Interviewer: The target is a MIP18 family-like domain-containing protein from Bacteroidota.

Target sequence: MIISLTEPYSNEKLKAQQALYNVIDPELFVNVVDLGLIYEIAFGDDDSISVTMTLSTPHCPMGEAITNGVKNALEMTFPGKKADINLTFDPPWSFEMLTEEGRAQLGV

Starting minibinder sequence: MSAVIMHLILLLNALRLISRNVVNAPPGDRRLIRRKERDFNLAKDRGLRRFDEYEDLVRGDRRDRRDWRRLRREFERVARRMDRFIRRRNQ

Designer: All the structures and effects on binding here are computed, and none has been tested by experiment.

Interviewer: Is the binder mutation Leu71Ile predicted to weaken the interaction with the target?

Designer: No, the predicted interaction is essentially unaffected. Position 71 is in the binder's third helix, where neither leucine nor isoleucine keeps in touch with the target. Binder Leu11 loses its contact with target Leu28, at no apparent cost. The starting sequence remains the template, the best design so far and the base for the next mutation.

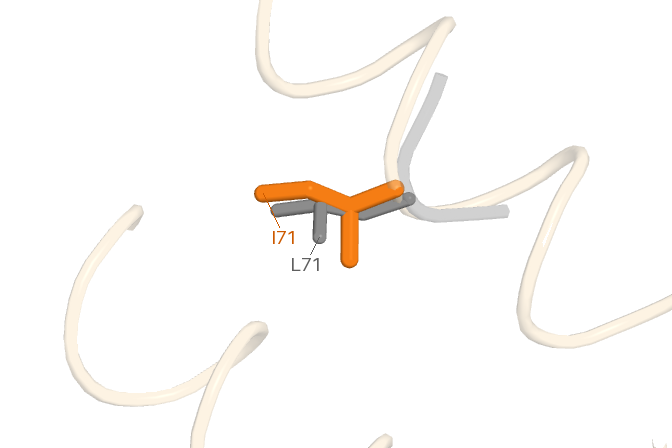
Leu71Ile, with no target residue near enough to draw; in the close-ups, the old side chain is gray, the new one orange and target residues blue. In every panel, a dashed line is a polar contact in that particular model; the text goes by what most predictions agree on, which may be fewer bonds.

Interviewer: Is the Leu57Phe design predicted to improve on the template?

Designer: No, it is roughly equal, so Leu57 stays. Both side chains lie against target His59 from the binder's second helix, and the aromatic ring finds no additional partner. Elsewhere, binder Ala3 meets target Thr57 and binder Arg50 settles against target Glu27, without a clear gain.

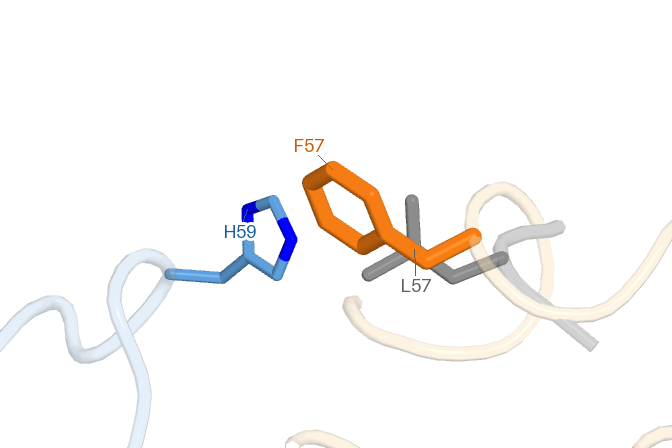
Leu57Phe beside target His59.

Interviewer: Can Leu17Lys be regarded as beneficial for engaging the target?

Designer: Yes, it is predicted to be beneficial, and this design becomes the template. From the first helix, Leu17 only grazes target Phe29 and Gln105. Lysine lies along Gln105 and hydrogen-bonds to it, so its longer reach and polar tip probably both help. Near the start of that helix, binder Ala3 and Val4 pick up contacts with target Thr57 and His59, respectively.

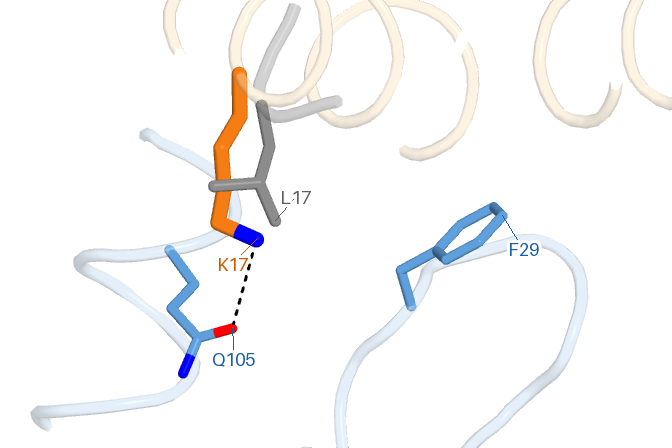
Leu17Lys with target Phe29 and Gln105.

Interviewer: How would you classify the predicted effect of Leu10Ile on affinity: enhancing, neutral or detrimental?

Designer: Strongly detrimental, so Leu10 stays. This first-helix leucine nestles among target Leu28, Trp93, Phe95 and Leu106. Isoleucine touches the same hydrophobic residues, but it branches closer to the backbone, which may spoil the fit and shift the helix. Consistent with a shift, binder Val4 slips off target His59 and binder Lys17 no longer lies along target Gln105, while binder Met6 meets target Ser94.

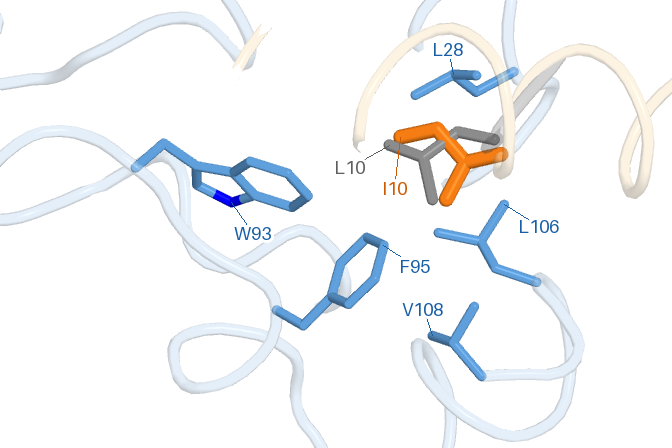
Leu10Ile among target Leu28, Trp93, Phe95, Leu106 and Val108.

Interviewer: Does Met6Glu weaken the modeled interaction?

Designer: Yes, it weakens it, and the template keeps Met6. Methionine and glutamate both rest on target Phe95 from the first helix, but a negative charge is probably a poor match for that aromatic ring, especially on a target that is acidic overall. Binder Ala3 also loses its contact with target Thr57.

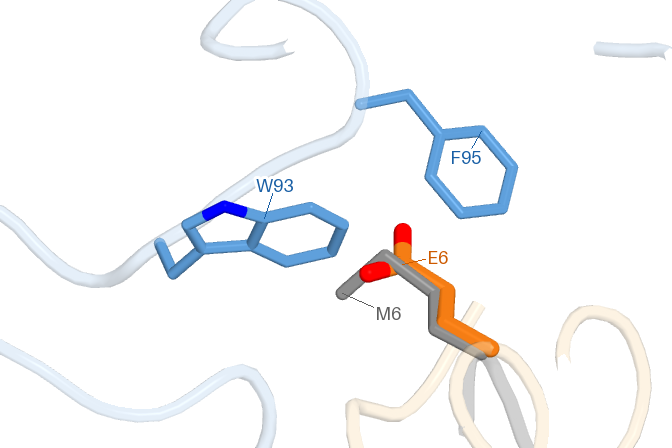
Met6Glu next to target Trp93 and Phe95.

Interviewer: Is Glu53Ile expected to be an improvement on the template?

Designer: No, it is a predicted step backward and is dropped. Glu53, in the second helix, only brushes target Pro61. Isoleucine has no lasting contact with the target, and binder Ala3 comes away from target Thr57. These small changes don't explain the result well, though an exposed helical position may simply suit glutamate better.

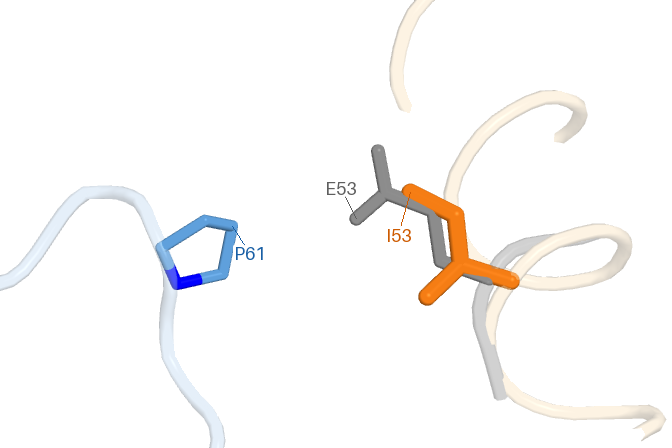
Glu53Ile near target Pro61.

Interviewer: Would Asp39Asn count as beneficial for engaging the target?

Designer: No, it is inconsequential in the prediction, so Asp39 stays. Aspartate and asparagine both sit against target Phe29 from the second helix. They are similar in size and shape, which suggests that this contact doesn't depend on the charge.

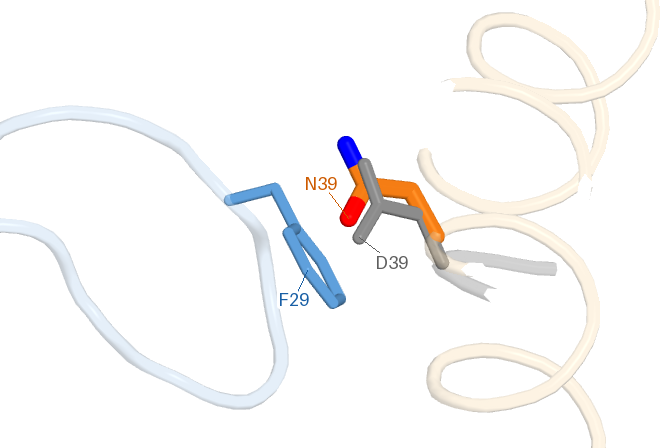
Asp39Asn beside target Phe29.

Interviewer: Is the computed effect of Ala3Met on affinity enhancing, neutral or detrimental?

Designer: Neutral, and the template is unchanged. Ala3, at the start of the first helix, touches target Thr57, whereas methionine reaches the neighboring Pro58. There seems to be room for the larger side chain, but it only trades one contact for another.

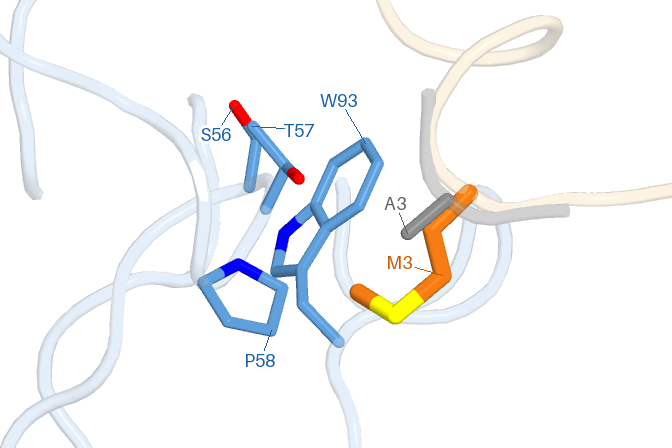
Ala3Met with target Ser56, Thr57, Pro58 and Trp93.

Interviewer: Is Met6Lys predicted to weaken the interaction?

Designer: No, the predicted interaction is about the same, and Met6 stays. Lysine keeps the contact with target Phe95, probably because its hydrocarbon stem can stand in for methionine. Set beside the glutamate result, this suggests that the position tolerates a positive charge better than a negative one.

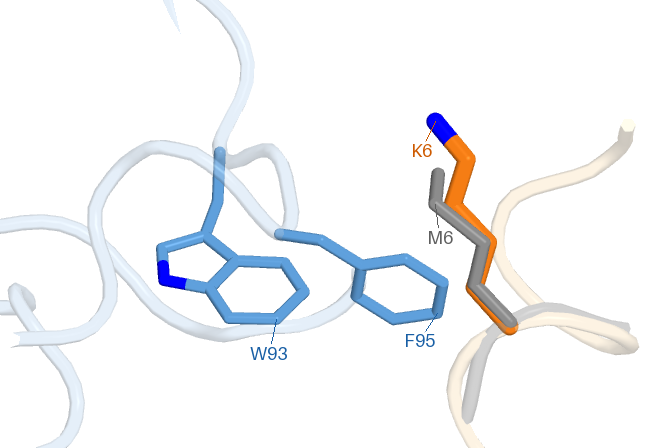
Met6Lys next to target Trp93 and Phe95.

Interviewer: Does the Arg46Lys design improve on the template in the prediction?

Designer: No, it is a step backward, so Arg46 remains. From the second helix, both residues hydrogen-bond to the backbone of target Pro26. Elsewhere, binder Val4 loses target His59, while binder Met6 and Ile9 gain contacts with target Ser94 and Phe95, respectively. The cause isn't clear from the contacts, but arginine's longer reach and broad guanidinium group may make that bond with a better geometry.

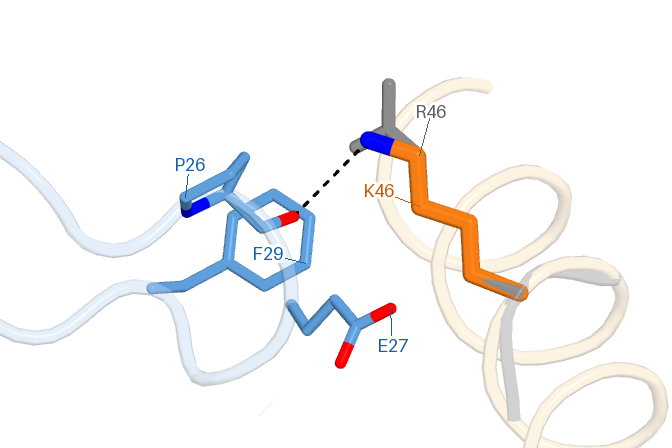
Arg46Lys with target Pro26, Glu27 and Phe29.

Interviewer: Can Arg50Leu be considered beneficial for engaging the target?

Designer: No, it is predicted to be detrimental, and the template keeps Arg50. This second-helix arginine forms a salt bridge with target Glu27 and lies against both Glu27 and Pro61. Leucine keeps only Pro61, so the lost charge pair is the likely cause. Binder Val4 also leaves target His59, and new contacts from binder His7 to target Cys60 and binder Ile9 to target Phe95 don't compensate.

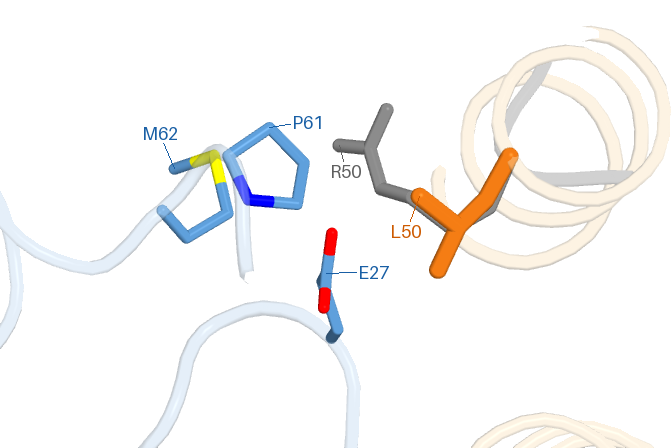
Arg50Leu with target Glu27, Pro61 and Met62.

Interviewer: How would you class Ile18Leu for predicted affinity: enhancing, neutral or detrimental?

Designer: Enhancing, and it joins Lys17 in the new template. Both isomers touch target Phe29 from the first helix. With leucine, binder Lys17 gains a hydrogen bond to the backbone of target Leu28, although binder Ala3 loses target Thr57. Leucine branches farther from the backbone and favors helices, so it may let this turn sit more comfortably against the target loop.

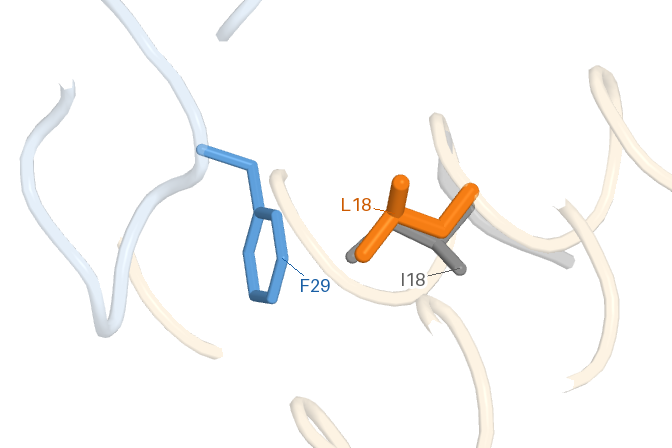
Ile18Leu beside target Phe29.

Interviewer: Does Lys17Met weaken the modeled interaction?

Designer: No, the modeled interaction tightens, and Met17 is carried forward with Leu18. Lysine hydrogen-bonds to target Gln105 and to the backbone of target Leu28 and Phe29. Methionine gives up those bonds, stays against Gln105 and adds nonpolar contact with target Phe29 and Val30. Since both outdo the original leucine, a long, unbranched side chain seems to be what matters, and methionine may offer that without the cost of burying a charge.

Nearby, binder Arg20 gains a hydrogen bond to the backbone of target Gln105, and binder Leu42 reaches target Phe29. Binder Ile9 gains target Phe95 as binder Met1 loses it, and binder Leu10 parts from target Leu106.

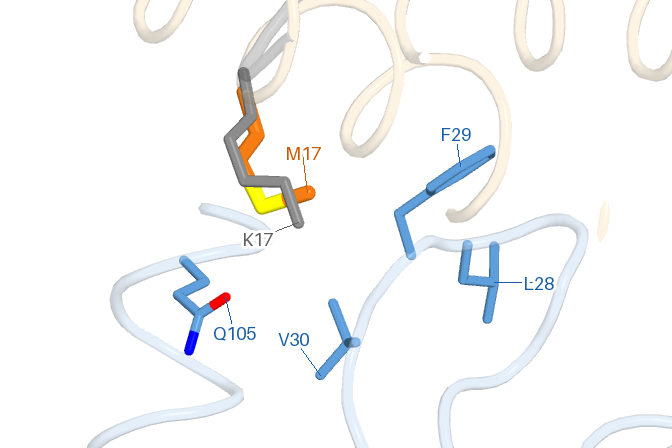
Lys17Met with target Leu28, Phe29, Val30 and Gln105.

Interviewer: Is Met6Leu predicted to be an improvement on this template?

Designer: No, it is roughly equal, so Met6 stays. Methionine now touches both target Trp93 and Phe95, and leucine does the same, as one might expect from a hydrophobic residue of similar size. Binder Ile9 loses target Phe95 and binder Leu11 loses target Leu28, with little apparent effect.

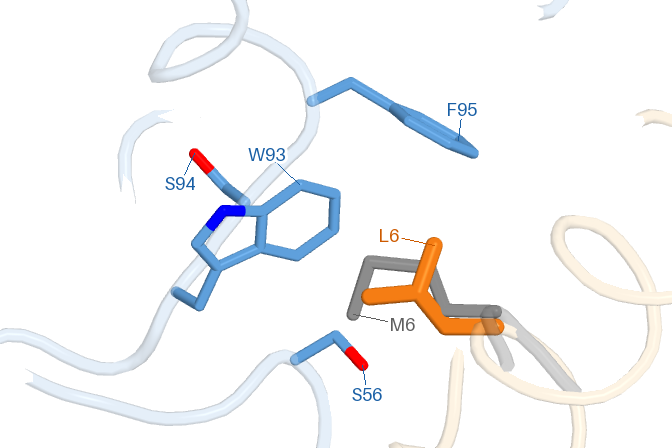
Met6Leu with target Ser56, Trp93, Ser94 and Phe95.

Interviewer: Can Ala14Glu be regarded as beneficial for engaging the target?

Designer: No, it is predicted to be severely detrimental, and Ala14 stays. The alanine's methyl group sits against target Leu28 from the middle of the first helix. With glutamate, the binder can't be placed reliably on the target, so there are no new contacts to interpret. A larger, charged side chain probably fits badly in this close, hydrophobic spot, and nearby target Glu27 may repel it.

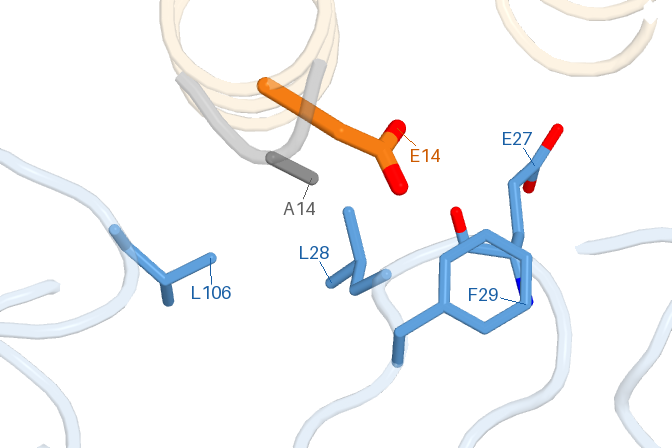
Ala14Glu with target Glu27, Leu28, Phe29 and Leu106.

Interviewer: Is the expected effect of Glu74Arg on affinity enhancing, neutral or detrimental?

Designer: Neutral, so it isn't kept. Position 74 is in the third helix, and neither residue holds a contact with the target. Reversing a charge this far from the interface appears to make little difference, even against an acidic partner.

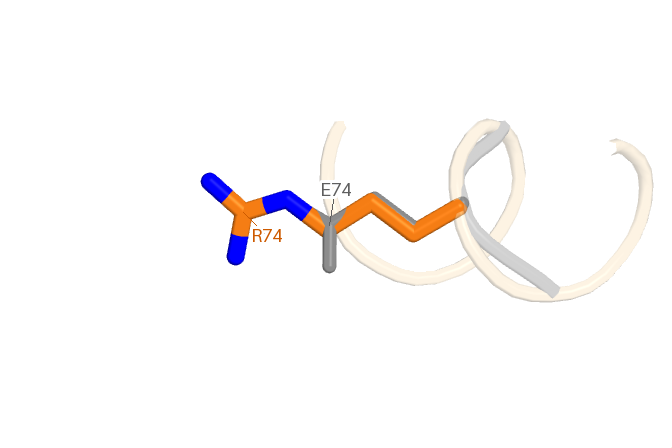
Glu74Arg, with no target residue close enough to be shown.

Interviewer: Is Ala43Val predicted to weaken the interaction?

Designer: Yes, it weakens the predicted interaction, and the template keeps Ala43. Both residues touch target Phe29 from the second helix, but with valine, binder Leu11 loses its contact with target Glu27. The extra methyl groups may crowd the ring and nudge the binder away from this loop.

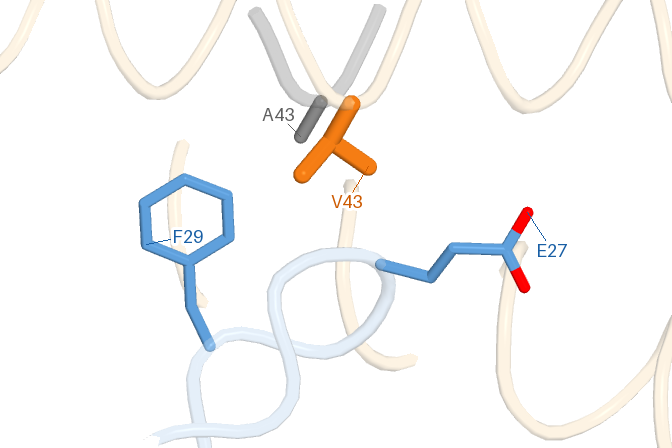
Ala43Val with target Glu27 and Phe29.

Interviewer: Is the Met1Tyr design expected to improve on the template?

Designer: No, the two come out about even, and Met1 stays. It lies in the loop at the binder's N-terminus and only skims target Phe95. Tyrosine makes no persistent contact, perhaps because the chain end is too mobile to hold one ring against the other.

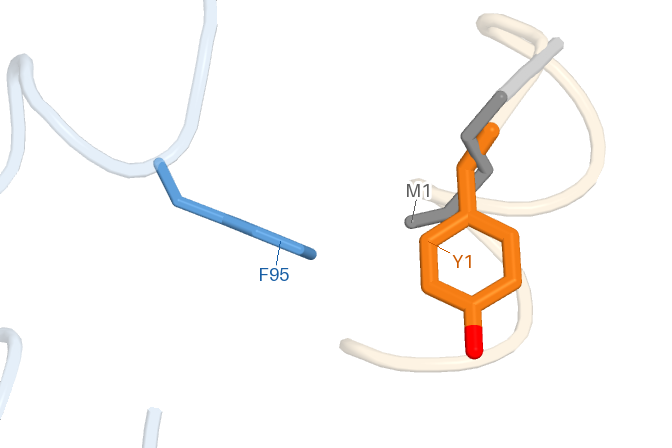
Met1Tyr near target Phe95.

Interviewer: Would Arg20Phe count as beneficial for engaging the target?

Designer: No, it is predicted to be highly detrimental and is dropped. Arg20 reaches from the first helix to hydrogen-bond with the backbone of target Gln105. Phenylalanine cannot donate that bond and finds no stable contact in its place. The large drop probably reflects both the lost anchor and a hydrophobic ring left without a partner.

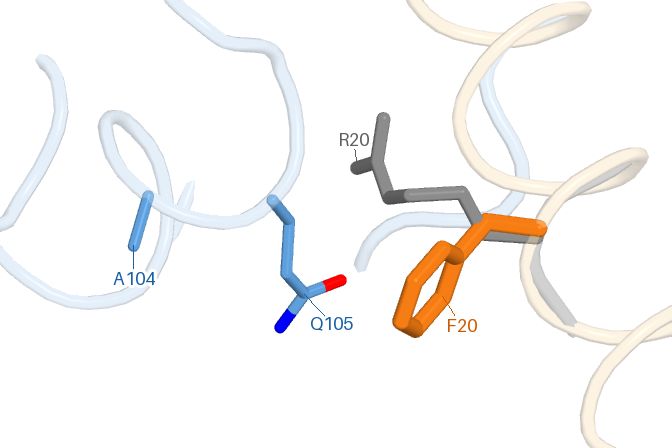
Arg20Phe with target Ala104 and Gln105.

Interviewer: Which design is best overall?

Designer: The one carrying Leu17Met, reached by way of lysine, together with Ile18Leu. It is predicted to be far better than the starting design, and its interface is modeled with confidence.

Final sequence: MSAVIMHLILLLNALRMLSRNVVNAPPGDRRLIRRKERDFNLAKDRGLRRFDEYEDLVRGDRRDRRDWRRLRREFERVARRMDRFIRRRNQ

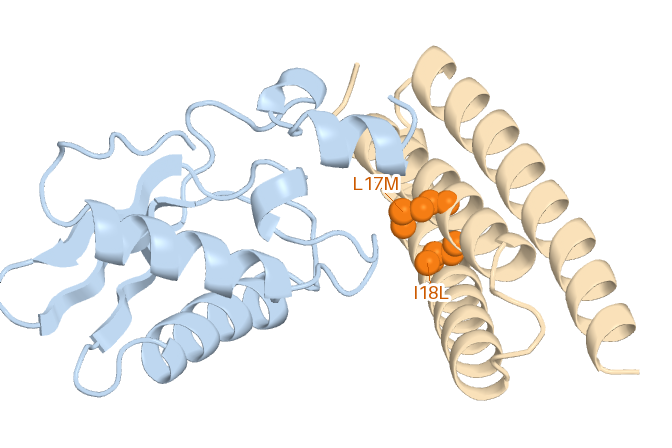
The final complex, with the target in pale blue, the binder in pale orange and the side chains that differ from the start as orange spheres.

Interviewer: What does this target want from a binder?

Designer: The predictions favor a close hydrophobic fit from the first two helices. Binder position 10 wants leucine against target Leu28, Trp93 and Phe95, and position 14 wants a small residue such as alanine against target Leu28. Around target Phe29, they favor a long, unbranched, nonpolar methionine at binder position 17, leucine at 18 and alanine at 43.

They also favor arginines as polar anchors: binder Arg20 to the backbone of target Gln105, Arg46 to the backbone of target Pro26, and Arg50 to the side chain of target Glu27. Binder His7 and Asn13 hydrogen-bond to target Glu27 and the Leu106 backbone, respectively, and binder Val4, Tyr54 and Leu57 surround target His59, though of these only Leu57 is varied here.

Binder position 6 accepts methionine, leucine or lysine, and the mutations at 1, 3, 39, 57, 71 and 74 make little predicted difference. The predictions argue against glutamate at 6 or 14, against replacing the anchoring arginines, even with lysine at 46, and against side chains that branch next to the backbone, whether isoleucine at 10, 18 or 53 or valine at 43.